Target, a C-GCAxxG-C-C family protein from Terrisporobacter: MNELEIKNLFEQGYNCGQVVLTYYAEKLNLDEEMALKITSGLGGGMFSGDSCGAVVAAVIAIGLKYGYYEESDLKVSKDLCTAKTLQFRHEFSEKFGSCMCKELLEYDISIPEEKEKVFASGKLLEFCPCLVKEAINILDEIL

Starting minibinder: GESEAERRERRKRRAQERLRRMAELYRAARRIRAGGESSVDESELSEADRDLLRRLTSPDGGNPSDAFDSYGVNPMVAYQLIHQLPQ

Predicted starting complex, target first:
């Protein structure tokens, strides 16, 4: 998925997490509406500049493939899910220096004036597509 | 029932309509702030439309990003559109 396609999804109302999880929904046997609902709260680092929505959605996708819910697979599944999660976070952080929305943007959107500045600047639409694209590039290696 | 592809296309169409309506209301709000009159038909305004206009024209309306978000438009997209509007 290229940055133009990602920008088009933002225009359709998707947040970064919604783009990431819905891209993998069919592969992960997840209903598209459920993928959209699960990721609805991930915009703007959970509206607080916390973990990037693309990162959190990627971790959810990893859980859908490598996650565990049965005791007989518990140790193997937990170790694998942890390793894939840490691999994703490491590779993402190597590229961008952080997984935190406020650090990635250099604005703290939990502060109303900073939130307005970063939205009005156009930085989100210039930058967030590349974060989503990289999250997908890493997930293509892992999923 | 409706297929996932049909639901996706409906969401896309509705989002485009909402963006067009937001841009229209933003232009109206800009005219009002400039001392002009609104050209919008008030009988055709939804409650959400009225709230958006109020937030964009009132000194106490708050941040525009919150107004766009409450209207159901992604604020980063809203700002891109309004930066492209003629002066």
């Amino acid at each position: 998925m290229n940055e133009l396609e990602i920008k088009n999804l933002f225009e359709q109302g998707y947040n970064c997490g919604q783009v990431v999880l819905t891209y993998y929904a069919e592969k992960l046997n997840l209903d598209e509406e459920m993928a959209l609902k699960i990721t609805s709260g991930l915009g703007g680092g959970m509206f607080s500049g916390d973990s990037c929505g693309a990162v959190v959605a990627a971790v959810i996708a990893i859980g859908l493939k490598y996650g565990y819910y049965e005791e007989s697979d518990l140790k193997v599944s937990k170790d694998l899910c942890t390793a894939k999660t840490l691999q994703f976070r490491h590779e993402f952080s190597e590229k961008f220096g952080s997984c935190m929305c406020k650090e990635l943007l250099e604005y703290d959107i939990s502060i109303p004036e900073e939130k307005e500045k970063v939205f009005a600047s156009g930085k989100l639409l210039e930058f967030c597509p590349c974060l989503v694209k990289e999250a997908i590039n890493i997930l293509d290696e892992i999923l | 029932g409706e297929s996932e592809a049909e639901r996706r296309e409906r969401r896309k169409r509705r989002a485009q309509e909402r963006l067009r309506r937001m841009a229209e209301l933003y232009r109206a709000a800009r005219r009002i702030r400039a001392g002009g009159e609104s050209s919008v038909d008030e009988s055709e305004l939804s409650e959400a439309d009225r709230d958006l206009l109020r937030r964009l024209t009132s000194p106490d309306g708050g941040n525009p990003s919150d107004a766009f978000d409450s209207y159901g438009v992604n604020p980063m997209v809203a700002y891109q559109l309004i930066h492209q509007l003629p002066q």

All structures and binding outcomes here were predicted by computation, and none rests on a measured affinity.

## Candidate 1

The binder received E4D, A15D and Y79F. Its Glu4 had hydrogen-bonded to the backbone of target Glu32, close to the like charges of Asp31 and Glu32. Binder Ala15 had rested against target Gln12, while Tyr79 had hydrogen-bonded to target Glu116 and lain against Phe119 and Ala120.

The swaps were predicted to destabilize the complex severely, and no reliable binding position emerged. Losing the tyrosine hydroxyl may have contributed, as may adding a carboxylate near an acidic surface.

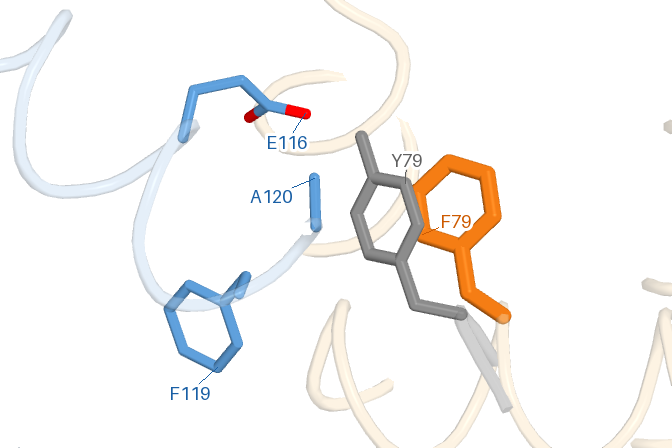
Y79F, overlaid on the earlier pose near target Glu116, Phe119 and Ala120, with the old side chain gray, the new one orange and target residues blue. Each close-up shows one of several predicted models, with close polar atoms joined by dashes; the description keeps to bonds found in a majority of the models.

## Candidate 2

E4A, R8K and D66A removed binder Glu4's side chain and altered salt-bridging residues: Arg8 had paired with target Glu32, and Asp66 with target Lys115.

This candidate was a poorer predicted binder than the start. Lys8 kept its bridge, but Ala4 disengaged, Ala66 only grazed target Glu116, and binder Arg11 lost its bridge to target Glu32. Reduced charge pairing was a plausible cause.

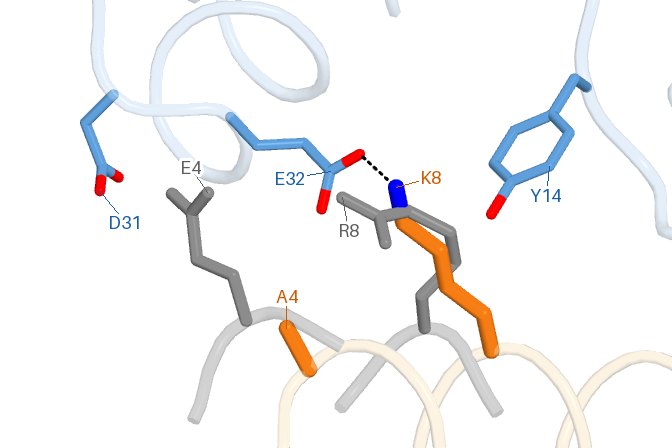
R8K and E4A near target Tyr14, Asp31 and Glu32.

## Candidate 3

Next came R11L, Y79W and Q80K. Binder Arg11 had bridged to target Glu32 and touched Leu36, Tyr79 had bonded to target Glu116, and Gln80 had leaned on target Leu125.

The combination was expected to hurt badly, and the binder could not be placed with confidence. Tryptophan may have been too bulky for the tyrosine's site, and lysine brought a charge beside a hydrophobic residue.

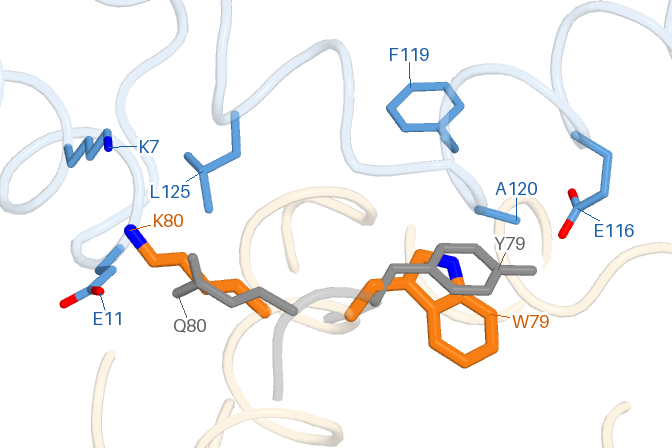
Y79W and Q80K, overlaid on the earlier pose near target Glu116, Phe119, Ala120 and Leu125.

## Candidate 4

E4N and A15M both fell in the binder's first helix, where Glu4 had sat beside target Asp31 and Glu32, and Ala15 against target Gln12.

The pair was predicted to stabilize the complex and became the running best. Asn4 lay against target Glu32, Met15 against target Gln12, and binder Arg11 traded its salt bridge for contact with target Tyr14. A neutral amide probably eased repulsion, and methionine offered more packing surface, but neither was tested alone.

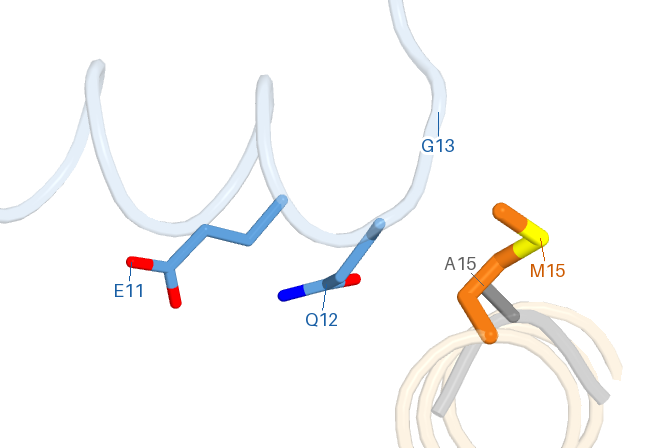
A15M beside target Glu11, Gln12 and Gly13.

## Candidate 5

P64V, N74H and Y79F were made on that new background. Binder Pro64 had touched target Glu116, Asn74 had brushed target Phe10 and Tyr14, and Tyr79 had hydrogen-bonded to target Glu116.

By the score this candidate was far inferior, with no dependable pose. Phenylalanine again removed the hydroxyl that could donate to the glutamate, although the accompanying swaps may also have mattered.

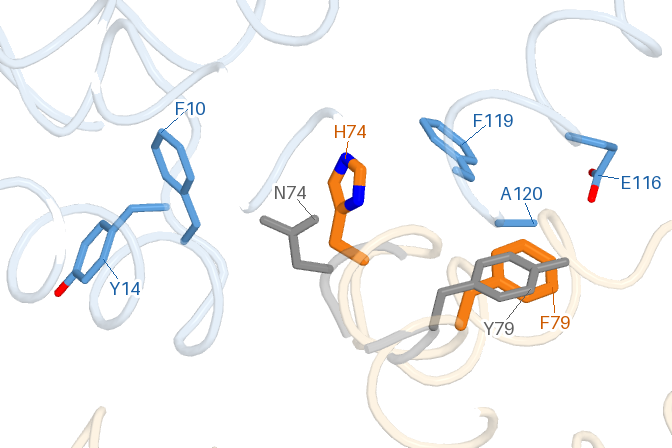
Y79F and N74H near target Phe10, Tyr14, Glu116, Phe119 and Ala120.

## Candidate 6

This candidate combined R11H, N63G and M76Y. Binder Arg11 had lain against target Tyr14 and Asn63 against target Glu116. Met76, in the fourth helix, had occupied a hydrophobic patch formed by target Phe10, Phe119, Leu124 and Leu125.

It was a much poorer predicted binder. His11 added a hydrogen bond to target Gln12's backbone, and Gly63 retained only a faint contact. Tyr76 touched target Val118 in place of Phe10, binder Val77 also lost Phe10, and binder Asp66 approached target Glu116. A shifted helix and charge repulsion could have outweighed the new bond.

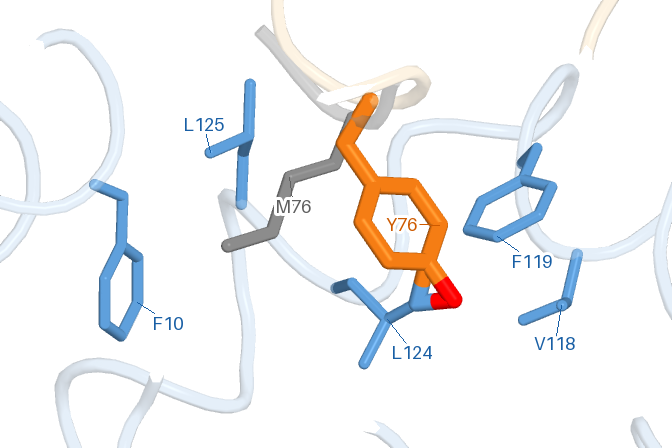
M76Y among target Phe10, Val118, Phe119, Leu124 and Leu125.

## Candidate 7

R11F, L19A and Y79Q replaced binder residues that had contacted target Tyr14, Glu11 and the Glu116, Phe119 and Ala120 cluster, respectively.

A large destabilization was predicted, and the binder's placement was uncertain. Glutamine could still donate a hydrogen bond but lacked tyrosine's reach and ring, so packing may have suffered there as well as at the shortened position 19.

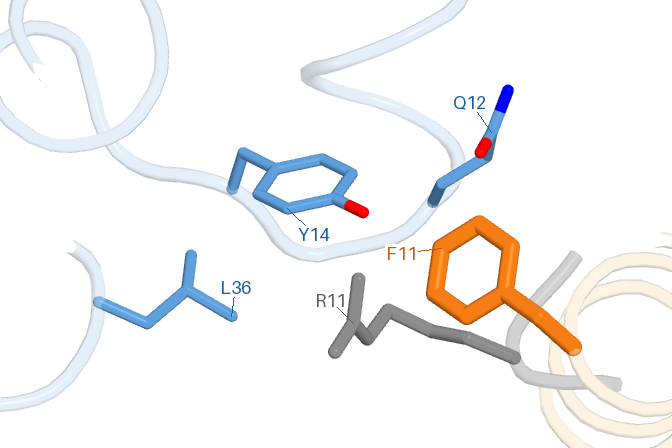
R11F, overlaid on the earlier pose near target Gln12, Tyr14 and Leu36.

## Candidate 8

E2A accompanied N63G and M76Y. Binder Glu2 had made no lasting contact, Asn63 had touched target Glu116, and Met76 had filled the hydrophobic patch.

These swaps were expected to hurt greatly, and no trustworthy arrangement was found. Sharing N63G and M76Y with candidate 6 cast suspicion on that pairing in this background, without singling out either swap.

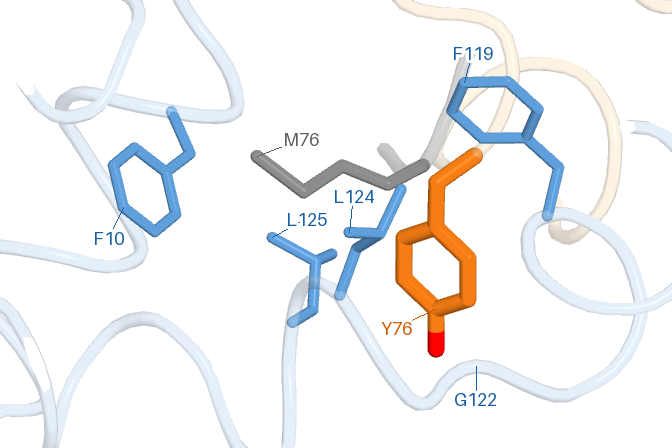
M76Y near target Phe10, Phe119, Gly122, Leu124 and Leu125.

## Candidate 9

R11H and M76Y were joined by Q80N. Binder Arg11 had touched target Tyr14, Met76 the hydrophobic patch, and Gln80, a helical turn further on, target Leu125.

Superior by the score, this became the running best. His11 kept target Tyr14 and bonded to Gln12's backbone, Tyr76 covered the same patch as methionine, including Phe10, and Asn80 stayed against target Leu125. Candidate 6 differed only in having Gly63 and Gln80. The shorter amide may have made room for the ring, or Asn63 may have steadied the pose.

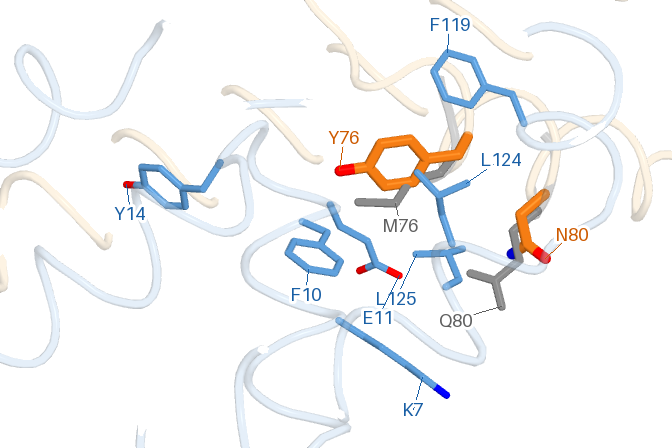
M76Y and Q80N near target Phe10, Phe119, Leu124 and Leu125.

## Candidate 10

G1S and D60P changed binder loop residues, neither of which had consistently touched the target.

The complex was predicted to be strongly destabilized. The new residues also stayed off the target, yet binder Leu19 lost target Glu11, and binder Asn74 lost its contact with target Gly13 and its bond to Tyr14's backbone. Proline may have constrained the loop and shifted the binder indirectly.

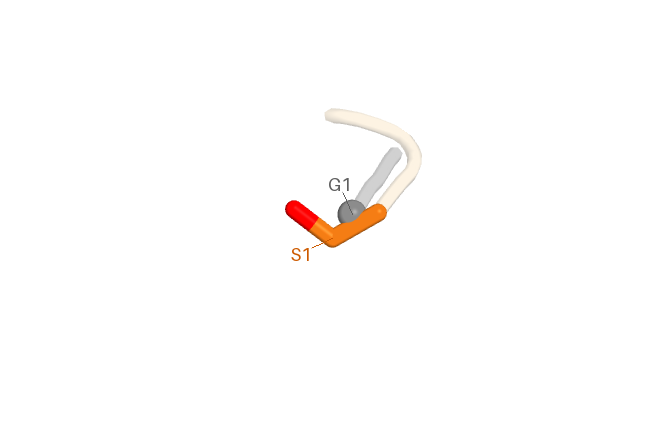
G1S, with no target residue close enough to be drawn.

## Candidate 11

S3A, N63G and H83A each trimmed a side chain. Binder Ser3 had been clear of the target, Asn63 had touched target Glu116, and His83 had rested on target Ala120.

The swaps were expected to make little difference, and candidate 9 remained the running best. Ala3 and Ala83 made no persistent contact, and Gly63 merely skimmed target Glu116. The lost contacts therefore looked peripheral.

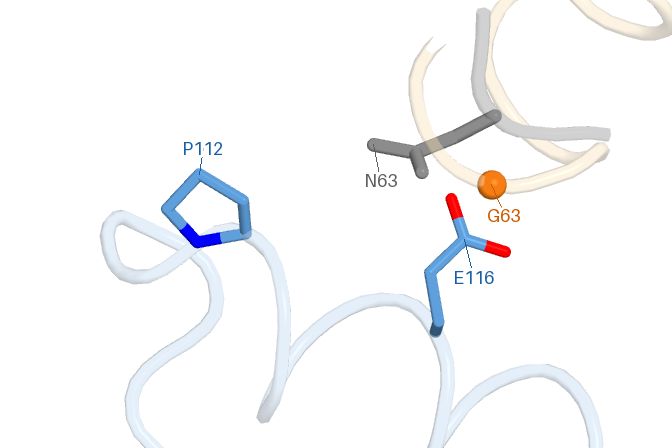
N63G near target Pro112 and Glu116.

## Candidate 12

The swaps were N63Q, P64I and N80Q. Binder Asn63 had contacted target Glu116, Pro64 had only grazed it, and Asn80 had lain against target Leu125.

The result was far inferior by the score. Gln63 touched target Pro112 and Glu116 and bonded to Pro112's backbone, while Ile64 remained marginal and Gln80 nearly left target Leu125. Binder Leu19 and Asn74 lost the same contacts as in candidate 10. A local gain had apparently come at the expense of the wider fit.

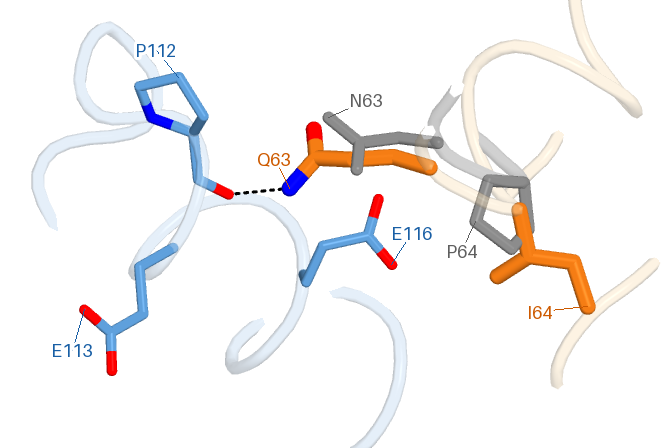
N63Q and P64I near target Pro112, Glu113 and Glu116.

## Candidate 13

R8Q, K12R and N74Y were tried together. Binder Arg8 had bridged to target Glu32, and Lys12 had touched target Gln12. Asn74 had nestled against target Gly13, bonding to the backbones of Phe10 and Tyr14.

This was a far poorer predicted binder, lacking any convincing pose. Glutamine could not form the salt bridge, and tyrosine was probably too large to replace a compact amide against the target's backbone.

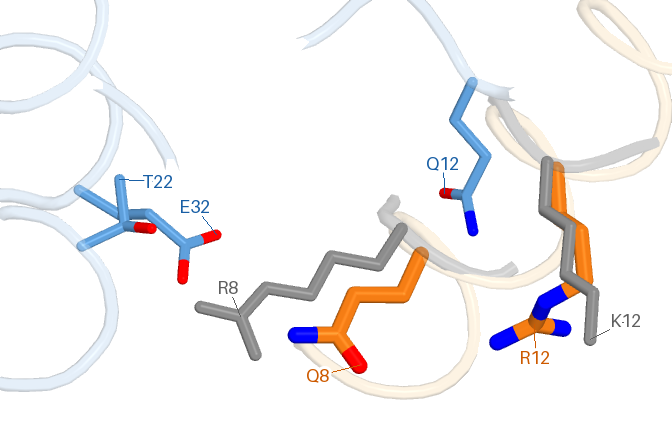
R8Q and K12R, overlaid on the earlier pose near target Gln12, Thr22 and Glu32.

## Candidate 14

R10E was combined with N63G and P64Q. Binder Arg10 had no regular target partner, while Asn63 had touched target Glu116 and Pro64 had brushed it.

The set was expected to hurt considerably. Glu10 stayed off the target, Gly63 and Gln64 only skimmed target Glu116, and binder His83 lost target Ala120. These small changes did not explain the size of the drop, though the charge reversal might have acted at a distance on the acidic site.

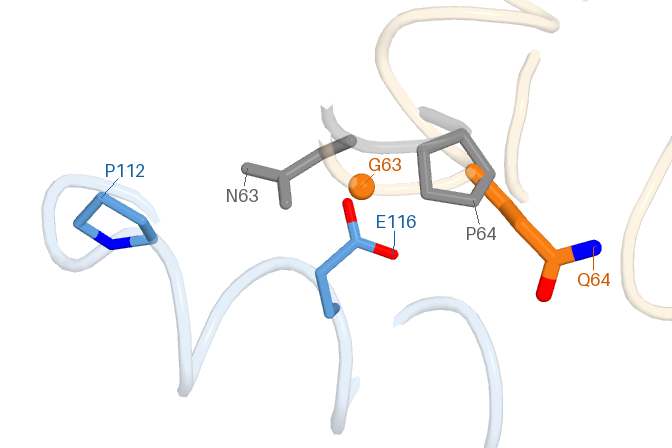
N63G and P64Q near target Pro112 and Glu116.

## Candidate 15

E6R and R13A altered the binder's first helix, where neither Glu6 nor Arg13 had held a target contact.

The candidate was about level with the running best by the score and was not kept. Neither replacement engaged the target, suggesting that these positions had some freedom.

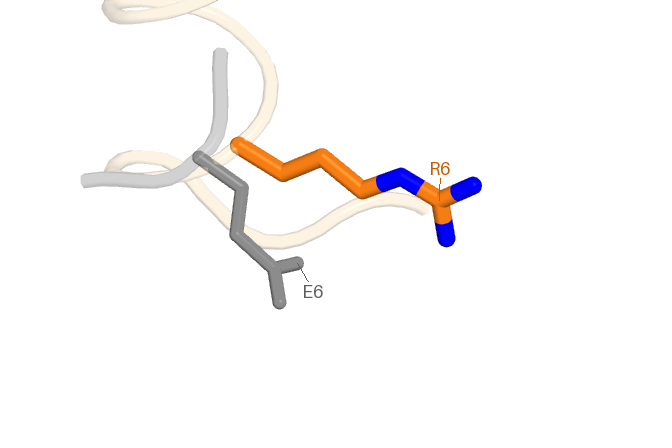
E6R, with no target residue near enough to be drawn.

## Candidate 16

S65R, P75N and Y79M converged on one target helix. Binder Ser65 had hydrogen-bonded to target Glu116 through both backbone and side chain, Tyr79 had also bonded to it, and all three residues had lain against target Phe119.

The swaps were predicted to destabilize the complex greatly, leaving its geometry unresolved. Arginine's charge suited a glutamate, but its bulk probably did not fit serine's niche, and methionine offered no equivalent of the tyrosine hydroxyl.

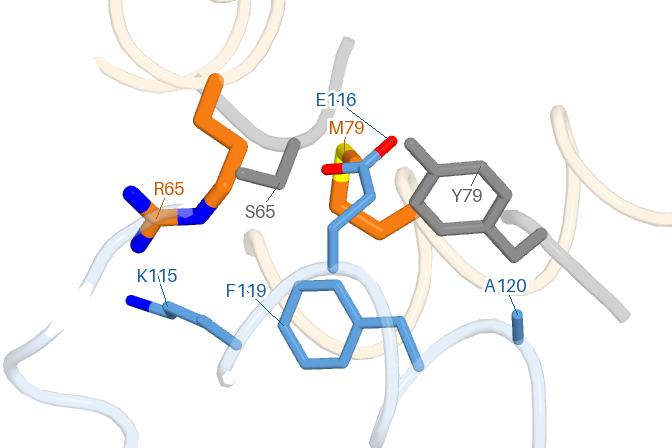
S65R and Y79M near target Lys115, Glu116, Phe119 and Ala120.

## Candidate 17

This candidate carried N4A, S65D and P75F. Binder Asn4 had rested against target Glu32, Ser65 had bonded to target Glu116, and Pro75 had abutted target Phe119.

It proved much inferior by the score and could not be positioned reliably. Aspartate likely replaced a hydrogen-bond donor with a repelling charge, while phenylalanine may have crowded the space beside target Phe119.

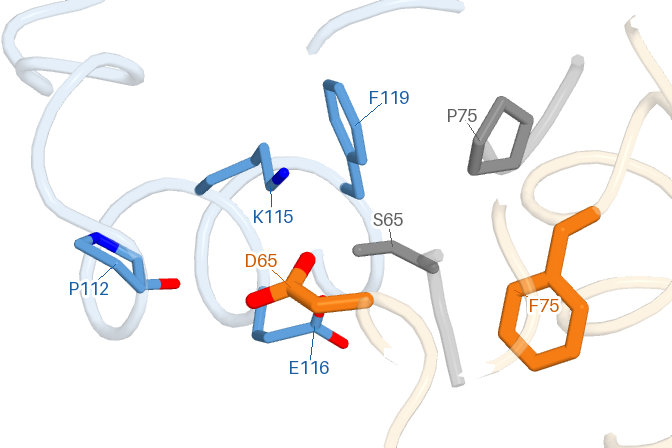
S65D and P75F, overlaid on the earlier pose near target Lys115, Glu116 and Phe119.

## Candidate 18

N80L and H83V made the binder's fourth helix more hydrophobic where Asn80 had met target Leu125 and His83 had met target Ala120.

A much poorer predicted binder resulted. Leu80 kept its contact and Val83 disengaged. Binder Leu19 lost target Glu11, Asn63 lost target Glu116, and Ser65 lost its backbone bond to that glutamate. Since candidate 11 had tolerated losing His83, the bulkier Leu80 or the helix-disfavoring valine may have disturbed the fit.

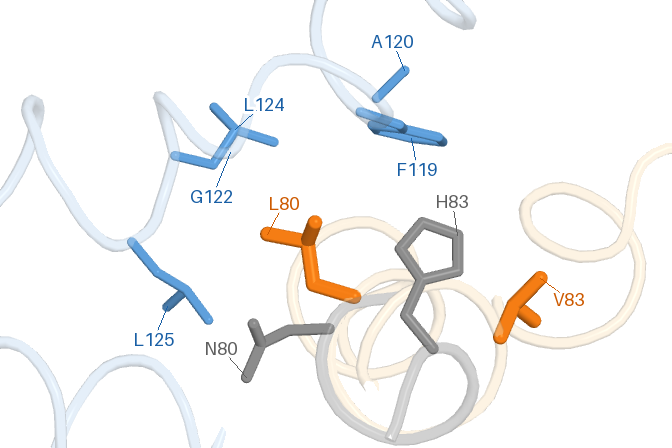
N80L and H83V near target Phe119, Ala120, Leu124 and Leu125.

## Candidate 19

N63G and P64Q were paired with D69S. Binder Asn63 had touched target Glu116, Pro64 had grazed it, and Asp69, in the third helix, had made no sustained contact.

The swaps were predicted to stabilize the complex, making this the running best. Gly63 only brushed target Glu116 and Ser69 stayed off the target, but Gln64 formed a backbone hydrogen bond to Glu116, plausibly using the amide hydrogen that proline lacks. Candidate 14 had shared N63G and P64Q without forming that bond, so the gain appeared to depend on keeping Arg10, introducing Ser69, or both.

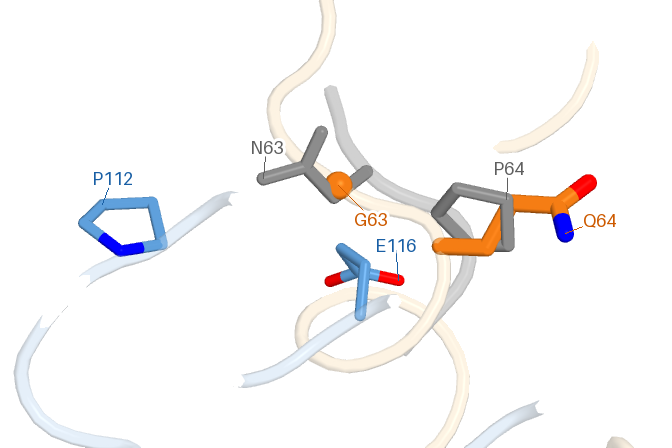
N63G and P64Q beside target Pro112 and Glu116.

## What the predictions favor

Candidate 19 was best overall, a far better predicted binder than the start, with a confidently modelled interface. It carried E4N, R11H, A15M, N63G, P64Q, D69S, M76Y and Q80N.

Final sequence: GESNAERRERHKRRMQERLRRMAELYRAARRIRAGGESSVDESELSEADRDLLRRLTSPDGGGQSDAFSSYGVNPYVAYNLIHQLPQ

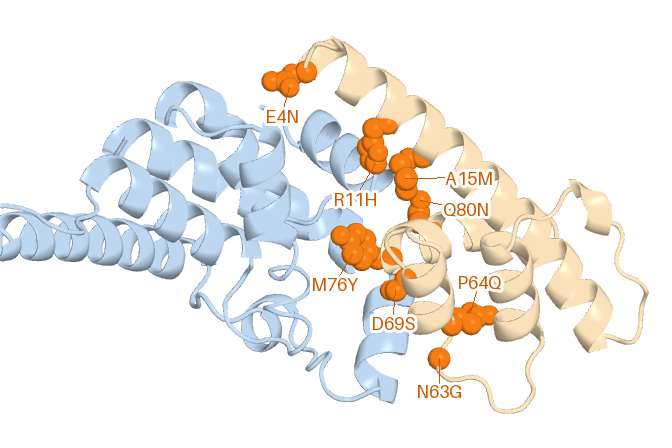
The final complex, with the target pale blue, the binder pale orange and side chains that differ from the start as orange spheres.

The predictions favored hydrogen-bond donors around target Glu116: the backbone at binder positions 64 and 65, a small hydroxyl at Ser65, and a hydroxyl on a ring at Tyr79. Binder Asp66 supplied the opposite charge to target Lys115. Every candidate replacing Ser65 or Tyr79 fared far worse, though always with other swaps present.

The hydrophobic patch of target Phe10, Phe119, Leu124 and Leu125 suited a large residue at binder position 76, flanked by compact Pro75 and Val77. Tyrosine was favored there only alongside the short Asn80. Binder Asn74 provided a small amide for bonding to the neighboring target backbone.

Along the binder's first helix, the predictions favored neutral Asn4 and positive Arg7 and Arg8 facing target Glu32. His11 bonded to target Gln12's backbone and lay against Tyr14, while Lys12, Met15 and Leu19 provided long side chains against target Gln12 and Glu11.

The results argued against added negative charge near the target's glutamates, extra bulk at binder positions 65, 74, 75 and 80, and proline at position 60. These cautions were inferred from combined swaps, and the same swap could fare very differently with different companions.